# Editing an antibody Fv against the MtrA HTH domain

The target is the HTH araC/xylS-type domain of the transcriptional regulator MtrA from Neisseria gonorrhoeae.

Target sequence: KRLGHLIQKVIDKPEDEWNIDKMVAAANMSRAQLMRRFKSQVGLSPHAFVNHIRLQKGALLLKKTPDSVLEVALSVGFQSETHFGKAFKRQYHVSPGQYRKE

Starting Fv, with heavy (HC) and light (LC) chains each numbered sequentially: VH: QVQLVQSGAEVKKPGASVKVSCKGSGYIFTLFAIHWVRQAPGQRLEWIGEIVPLIRYTKYNQKFKGRVTLTVDISASTAYMELSSLRSEDTAVYYCARLVHDDGIRLDIWGQGTLVTVSS VL: DVVMTQSPLSLPVTPGEPASISCRSSQSLLDDNGYTGLNWYLQKPGQSPQLLIYGASNRFSGVPDRFSGSGSGTDFTLKISRVEAEDVGVYYCMQTVQLPFTFGQGTKVEIK

All structures and outcomes here are predictions, and none comes from a measurement.

## Step 1: HC H101->L

What happens when leucine replaces histidine at HC 101 in CDR-H3?

Result: Predicted binding is stronger, and this variant becomes the working design. The histidine hydrogen-bonds to target R90 and Q91 and rests against both. Leucine gives up those bonds but keeps the packing, while HC D102 gains contact with target S45. The bonds may be worth little here, since a polar group must shed water to form them.

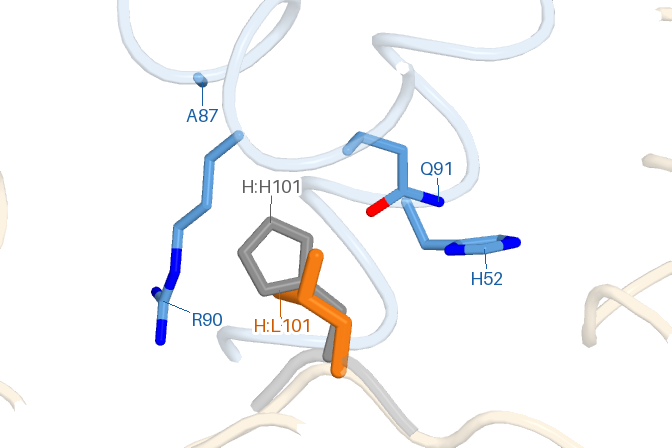
HC H101->L beside target R90 and Q91, with the old side chain gray, the new one orange and target residues blue. In every panel, a dashed line is a polar contact in that particular model; the discussion ignores those that don't recur across predictions.

## Step 2: HC F32->M

How does flexible methionine compare with an aromatic ring in CDR-H1?

Result: Predicted binding is about the same, so HC F32 stays. Both side chains lie against target loop residues G43 and L44, with some contacts gained and others lost elsewhere. This patch seems to accept nonpolar cover with or without a ring.

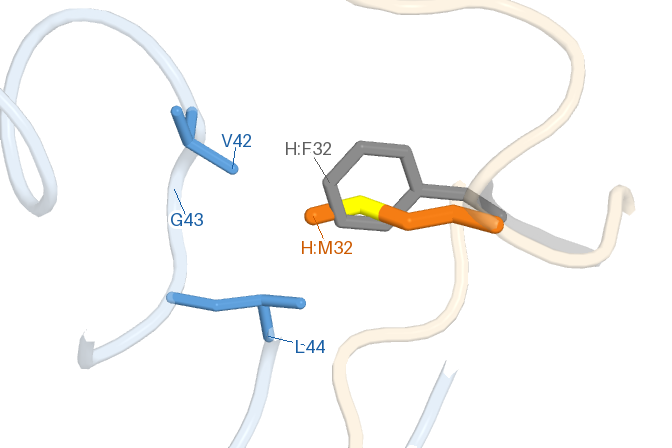
HC F32->M beside target V42, G43 and L44.

## Step 3: HC I105->R

What does a long, positive side chain do at HC 105 in CDR-H3?

Result: The variant is a better predicted binder, and the edit is kept. Isoleucine only grazes target R90, whereas arginine hydrogen-bonds to its backbone and reaches target H93. This brings two positive charges close together, but the added contacts apparently outweigh the repulsion.

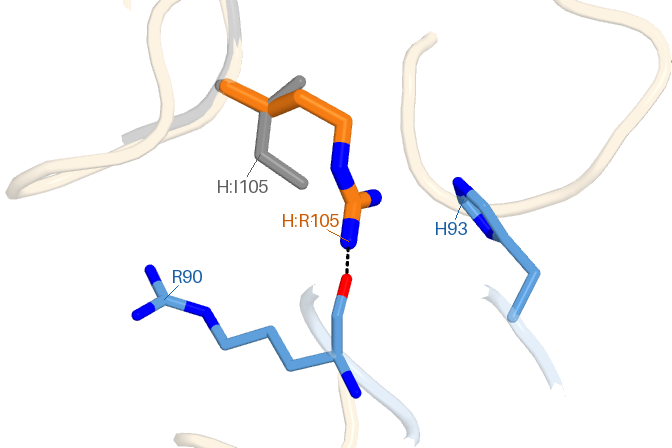
HC I105->R with target R90 and H93.

## Step 4: HC L54->F

How does the design respond to a larger hydrophobic residue in CDR-H2?

Result: Predicted binding is weaker, and the working design keeps leucine. Phenylalanine retains the contact with target Q56 and adds target L60. Elsewhere, target H52 trades its contacts with HC L31 for ones with HC L101, and HC Y57 loses target V94. The ring may unsettle its neighbours by more than its extra contact repays.

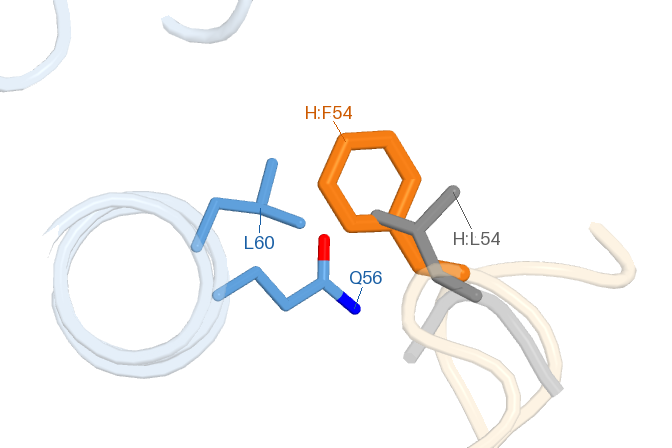
HC L54->F with target Q56 and L60.

## Step 5: HC L101->V

Does it matter if the leucine in CDR-H3 shrinks to valine?

Result: There is little change in predicted binding, so HC L101 remains. Valine meets the same target residues, R90 and Q91. Together with step 1, this suggests that an aliphatic side chain suits the site and that its exact length is secondary.

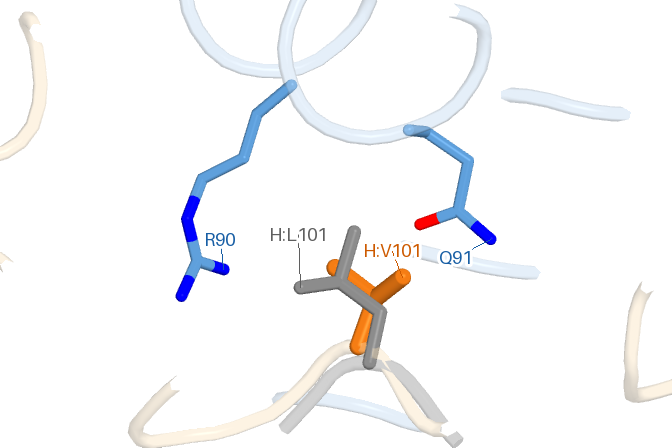
HC L101->V next to target R90 and Q91.

## Step 6: HC I55->V / HC L101->V / HC D102->Y

What if that valine comes with another in CDR-H2 and a tyrosine in CDR-H3?

Result: This is a far poorer predicted binder, and it is set aside. In the working design, HC I55 sits against target A59, L60 and Y92. HC D102 forms a salt bridge with target K39 and hydrogen-bonds to both the side chain and backbone of target S45. The variant cannot be placed reliably, so its contacts are unknown. Since HC L101->V is neutral alone, suspicion falls on the other edits or on the combination.

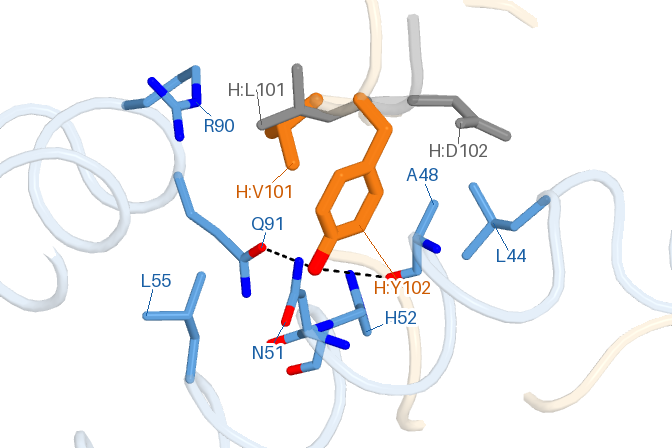
HC D102->Y and HC L101->V with target L44, A48, H52, R90 and Q91.

## Step 7: LC Y35->Q

What follows from exchanging a CDR-L1 tyrosine for glutamine?

Result: Predicted binding holds roughly level, and LC Y35 stays. Tyrosine leans on target R90, while glutamine hydrogen-bonds to it. One kind of contact appears to substitute for the other without a net gain.

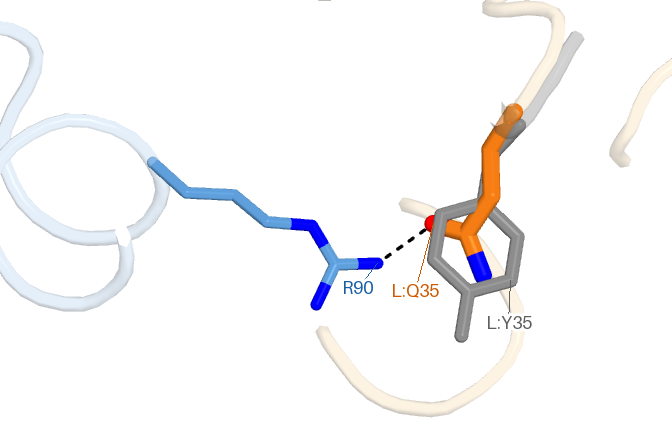
LC Y35->Q beside target R90.

## Step 8: HC D102->T

How does threonine, small and polar but uncharged, compare with aspartate in CDR-H3?

Result: Predicted binding is far weaker, so HC D102 is retained. Aspartate ties together target K39, S45 and A48, and its backbone bonds to target R90. With threonine, no trustworthy arrangement of the complex emerges. This single edit isolates the position's importance, probably because a hydroxyl cannot reproduce the charge and paired oxygens of a carboxylate.

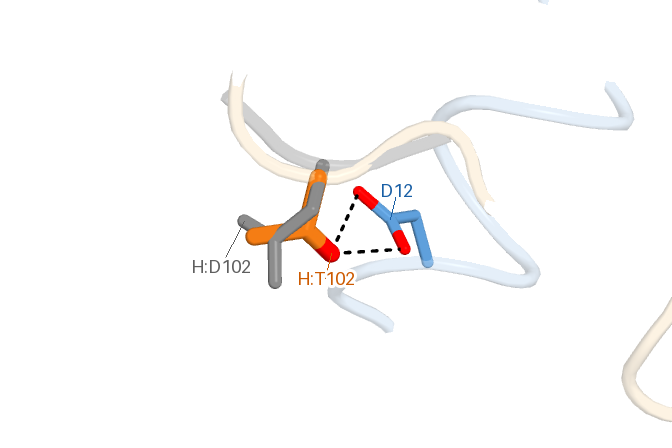
HC D102->T with target D12, the earlier binder overlaid on the variant's pose.

## Step 9: HC L101->H / LC D32->S / LC Y35->D

What happens when histidine returns to CDR-H3 and a negative charge moves along CDR-L1?

Result: The combination is a far poorer predicted binder, and none of it is kept. Beforehand, HC L101 and LC Y35 both contact target R90, and LC D32 brushes target K86. Afterwards, the placement is too uncertain to read. Reversing step 1 plausibly costs something, as may altering two partners of target R90 together, but the loss cannot be assigned to one edit.

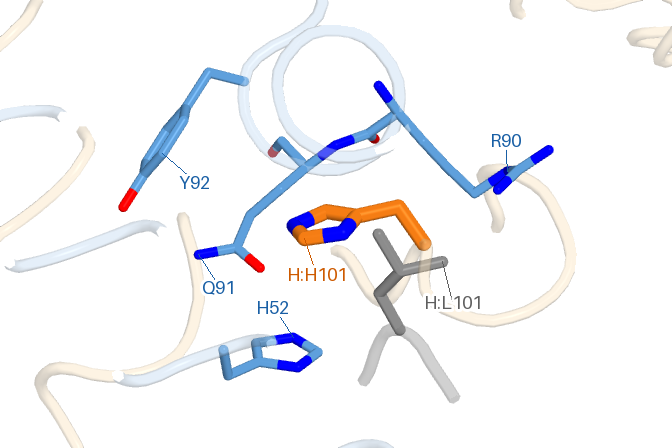
HC L101->H among target H52, R90, Q91 and Y92.

## Step 10: HC D103->G

What is the effect of removing the side chain from the second aspartate in CDR-H3?

Result: Predicted binding is essentially unchanged, and HC D103 stays. The aspartate makes only glancing contact with target R90. Glycine offers that residue a backbone hydrogen bond, while HC L31 loses its hold on target H52. Unlike its neighbour HC D102, this aspartate seems dispensable.

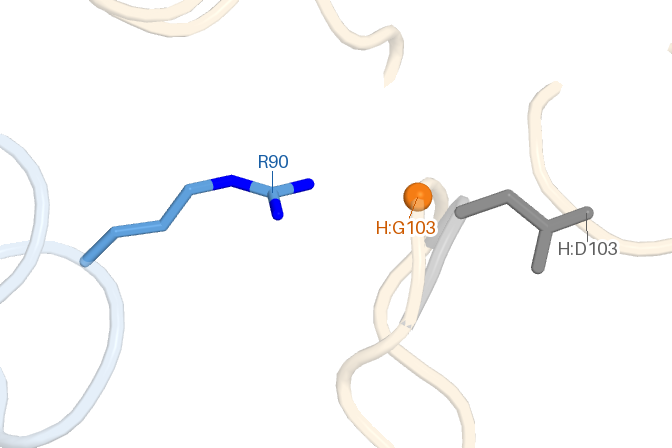
HC D103->G near target R90.

## Step 11: LC F101->Y

Does adding a hydroxyl to a CDR-L3 ring make a difference?

Result: Tyrosine gives a better predicted binder and joins the working design. Both rings rest on target H93, but tyrosine also hydrogen-bonds to it. The likely advantage is that the bond adds to existing packing, whereas in step 7 a bond merely replaces packing.

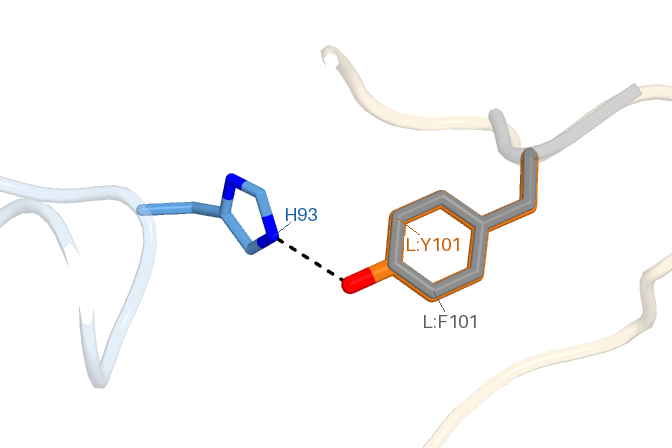
LC F101->Y beside target H93.

## Step 12: HC L31->Y / HC L101->R / HC D102->V

How does a tyrosine in CDR-H1 fare alongside arginine and valine in CDR-H3?

Result: Predicted binding is far weaker, and the working design stands. Before the edits, HC L31 covers target L44, F49 and H52, HC L101 meets target R90 and Q91, and HC D102 holds its polar network. The variant has no dependable modelled position. Given step 8, losing the aspartate could be explanation enough, though a bulky tyrosine or another positive charge near target R90 may contribute.

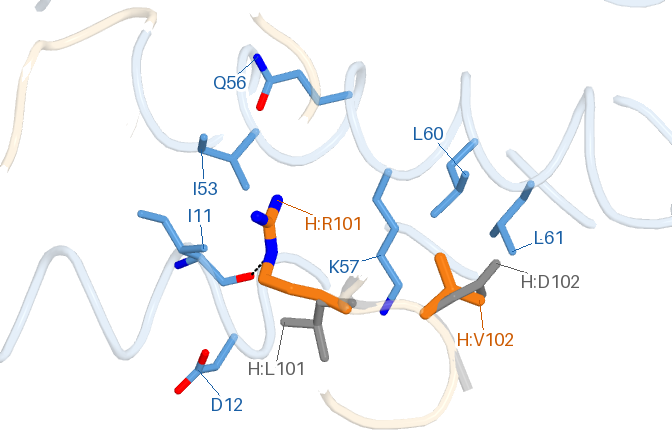
HC D102->V and HC L101->R with target I11, D12, Q56 and L60, the earlier binder overlaid on the variant's pose.

## Step 13: LC N33->D

What comes of turning a CDR-L1 amide into a negatively charged group?

Result: The variant is a slightly poorer predicted binder, so LC N33 remains. Asparagine lies against target R90, while aspartate only skims target K86 and R90. The salt bridge from HC D102 to target K39 also disappears, along with CDR-H2 contacts to target V94 and Y99. These losses may explain the dip, and the new charge forms no salt bridge to offset them.

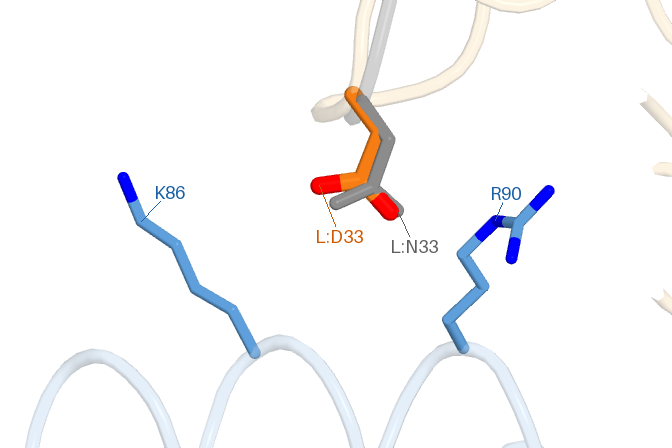
LC N33->D with target K86 and R90.

## Step 14: HC L31->V / HC V52->H / HC L54->F

What if one CDR-H1 side chain shrinks while two in CDR-H2 grow?

Result: Predicted binding is stronger, and all three edits carry forward. HC V31 keeps target F49 and H52 but lets go of target L44. The new HC H52 contacts target Y92, as valine does, and HC F54 adds target L60 to its contact with target Q56. That same phenylalanine is unfavorable in step 4, so its surroundings may matter. The contacts alone do not explain the gain.

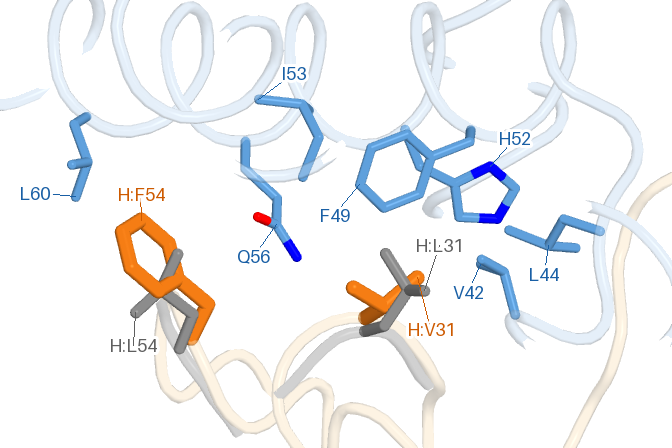
HC L31->V and HC L54->F with target L44, F49, H52, Q56 and L60.

## Step 15: HC V31->L

What happens when only the CDR-H1 edit is undone?

Result: Predicted binding stays about level, and the working design keeps HC V31. Leucine regains target L44 while still touching target F49 and H52. Either residue serves, so the gain in step 14 probably comes from the CDR-H2 edits, though HC V52->H is never tested alone.

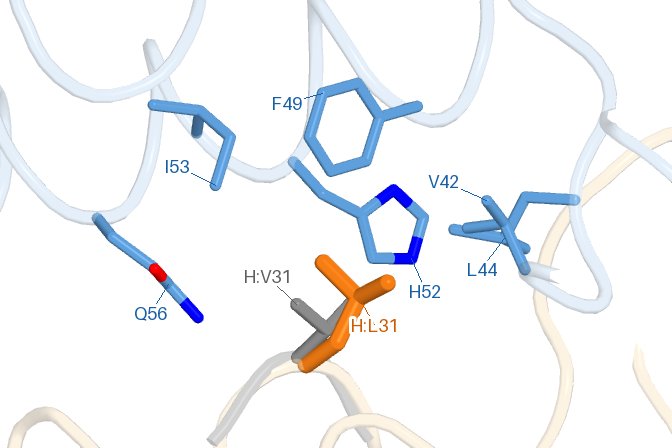
HC V31->L beside target L44, F49 and H52.

## Step 16: HC D103->W

How does CDR-H3 respond to a large aromatic residue at HC 103?

Result: The variant is a comparable predicted binder, and the edit is not adopted. Like glycine, tryptophan replaces a faint contact with a backbone hydrogen bond to target R90. Meanwhile, HC D102 and LC Y35 lose their contacts with that arginine. Such different residues faring alike suggests that this side chain contributes little.

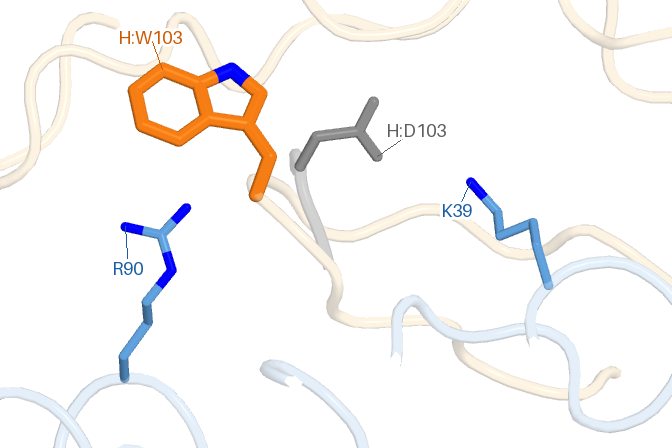
HC D103->W with target K39 and R90.

## The final design

The best design overall comes from step 14 and is a far better predicted binder than the start, with a confidently modelled interface. It carries HC L31->V / HC V52->H / HC L54->F / HC H101->L / HC I105->R / LC F101->Y.

Final sequence: VH: QVQLVQSGAEVKKPGASVKVSCKGSGYIFTVFAIHWVRQAPGQRLEWIGEIHPFIRYTKYNQKFKGRVTLTVDISASTAYMELSSLRSEDTAVYYCARLVLDDGRRLDIWGQGTLVTVSS VL: DVVMTQSPLSLPVTPGEPASISCRSSQSLLDDNGYTGLNWYLQKPGQSPQLLIYGASNRFSGVPDRFSGSGSGTDFTLKISRVEAEDVGVYYCMQTVQLPYTFGQGTKVEIK

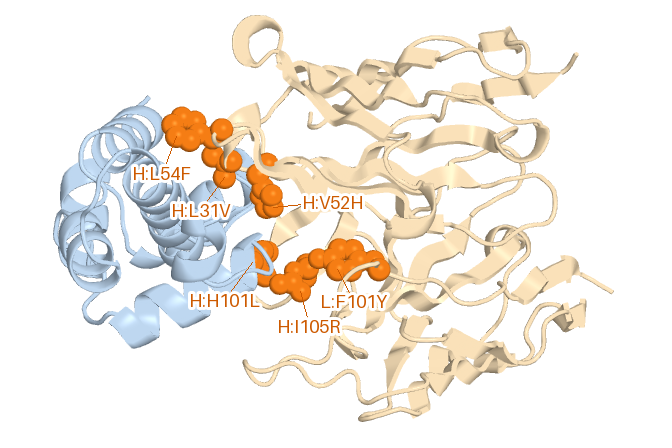
The whole final complex, with the target pale blue, the binder pale orange and side chains that differ from the start as orange spheres.

## What this target wants from a binder

The predictions most clearly favor aspartate at HC 102, hydrogen-bonded to target S45. Around target R90, Q91 and H93, they favor leucine or valine at HC 101, an arginine at HC 105 that reaches the target backbone, and a tyrosine at LC 101 that both packs and hydrogen-bonds.

In the best model, CDR-H2 covers a largely hydrophobic surface, including target L60, Y92 and Y99, using HC H52, F54, I55 and Y57. The first two are best taken together. CDR-H1 accepts a choice of nonpolar residues, leucine or valine at HC 31 and phenylalanine or methionine at HC 32, while HC 103 in CDR-H3 tolerates very different sizes.

The predictions argue against replacing HC D102, introducing HC F54 by itself and, more mildly, putting aspartate at LC 33. Charge alone is a poor guide near target R90, where the favored edits preserve packing or add a specific hydrogen bond.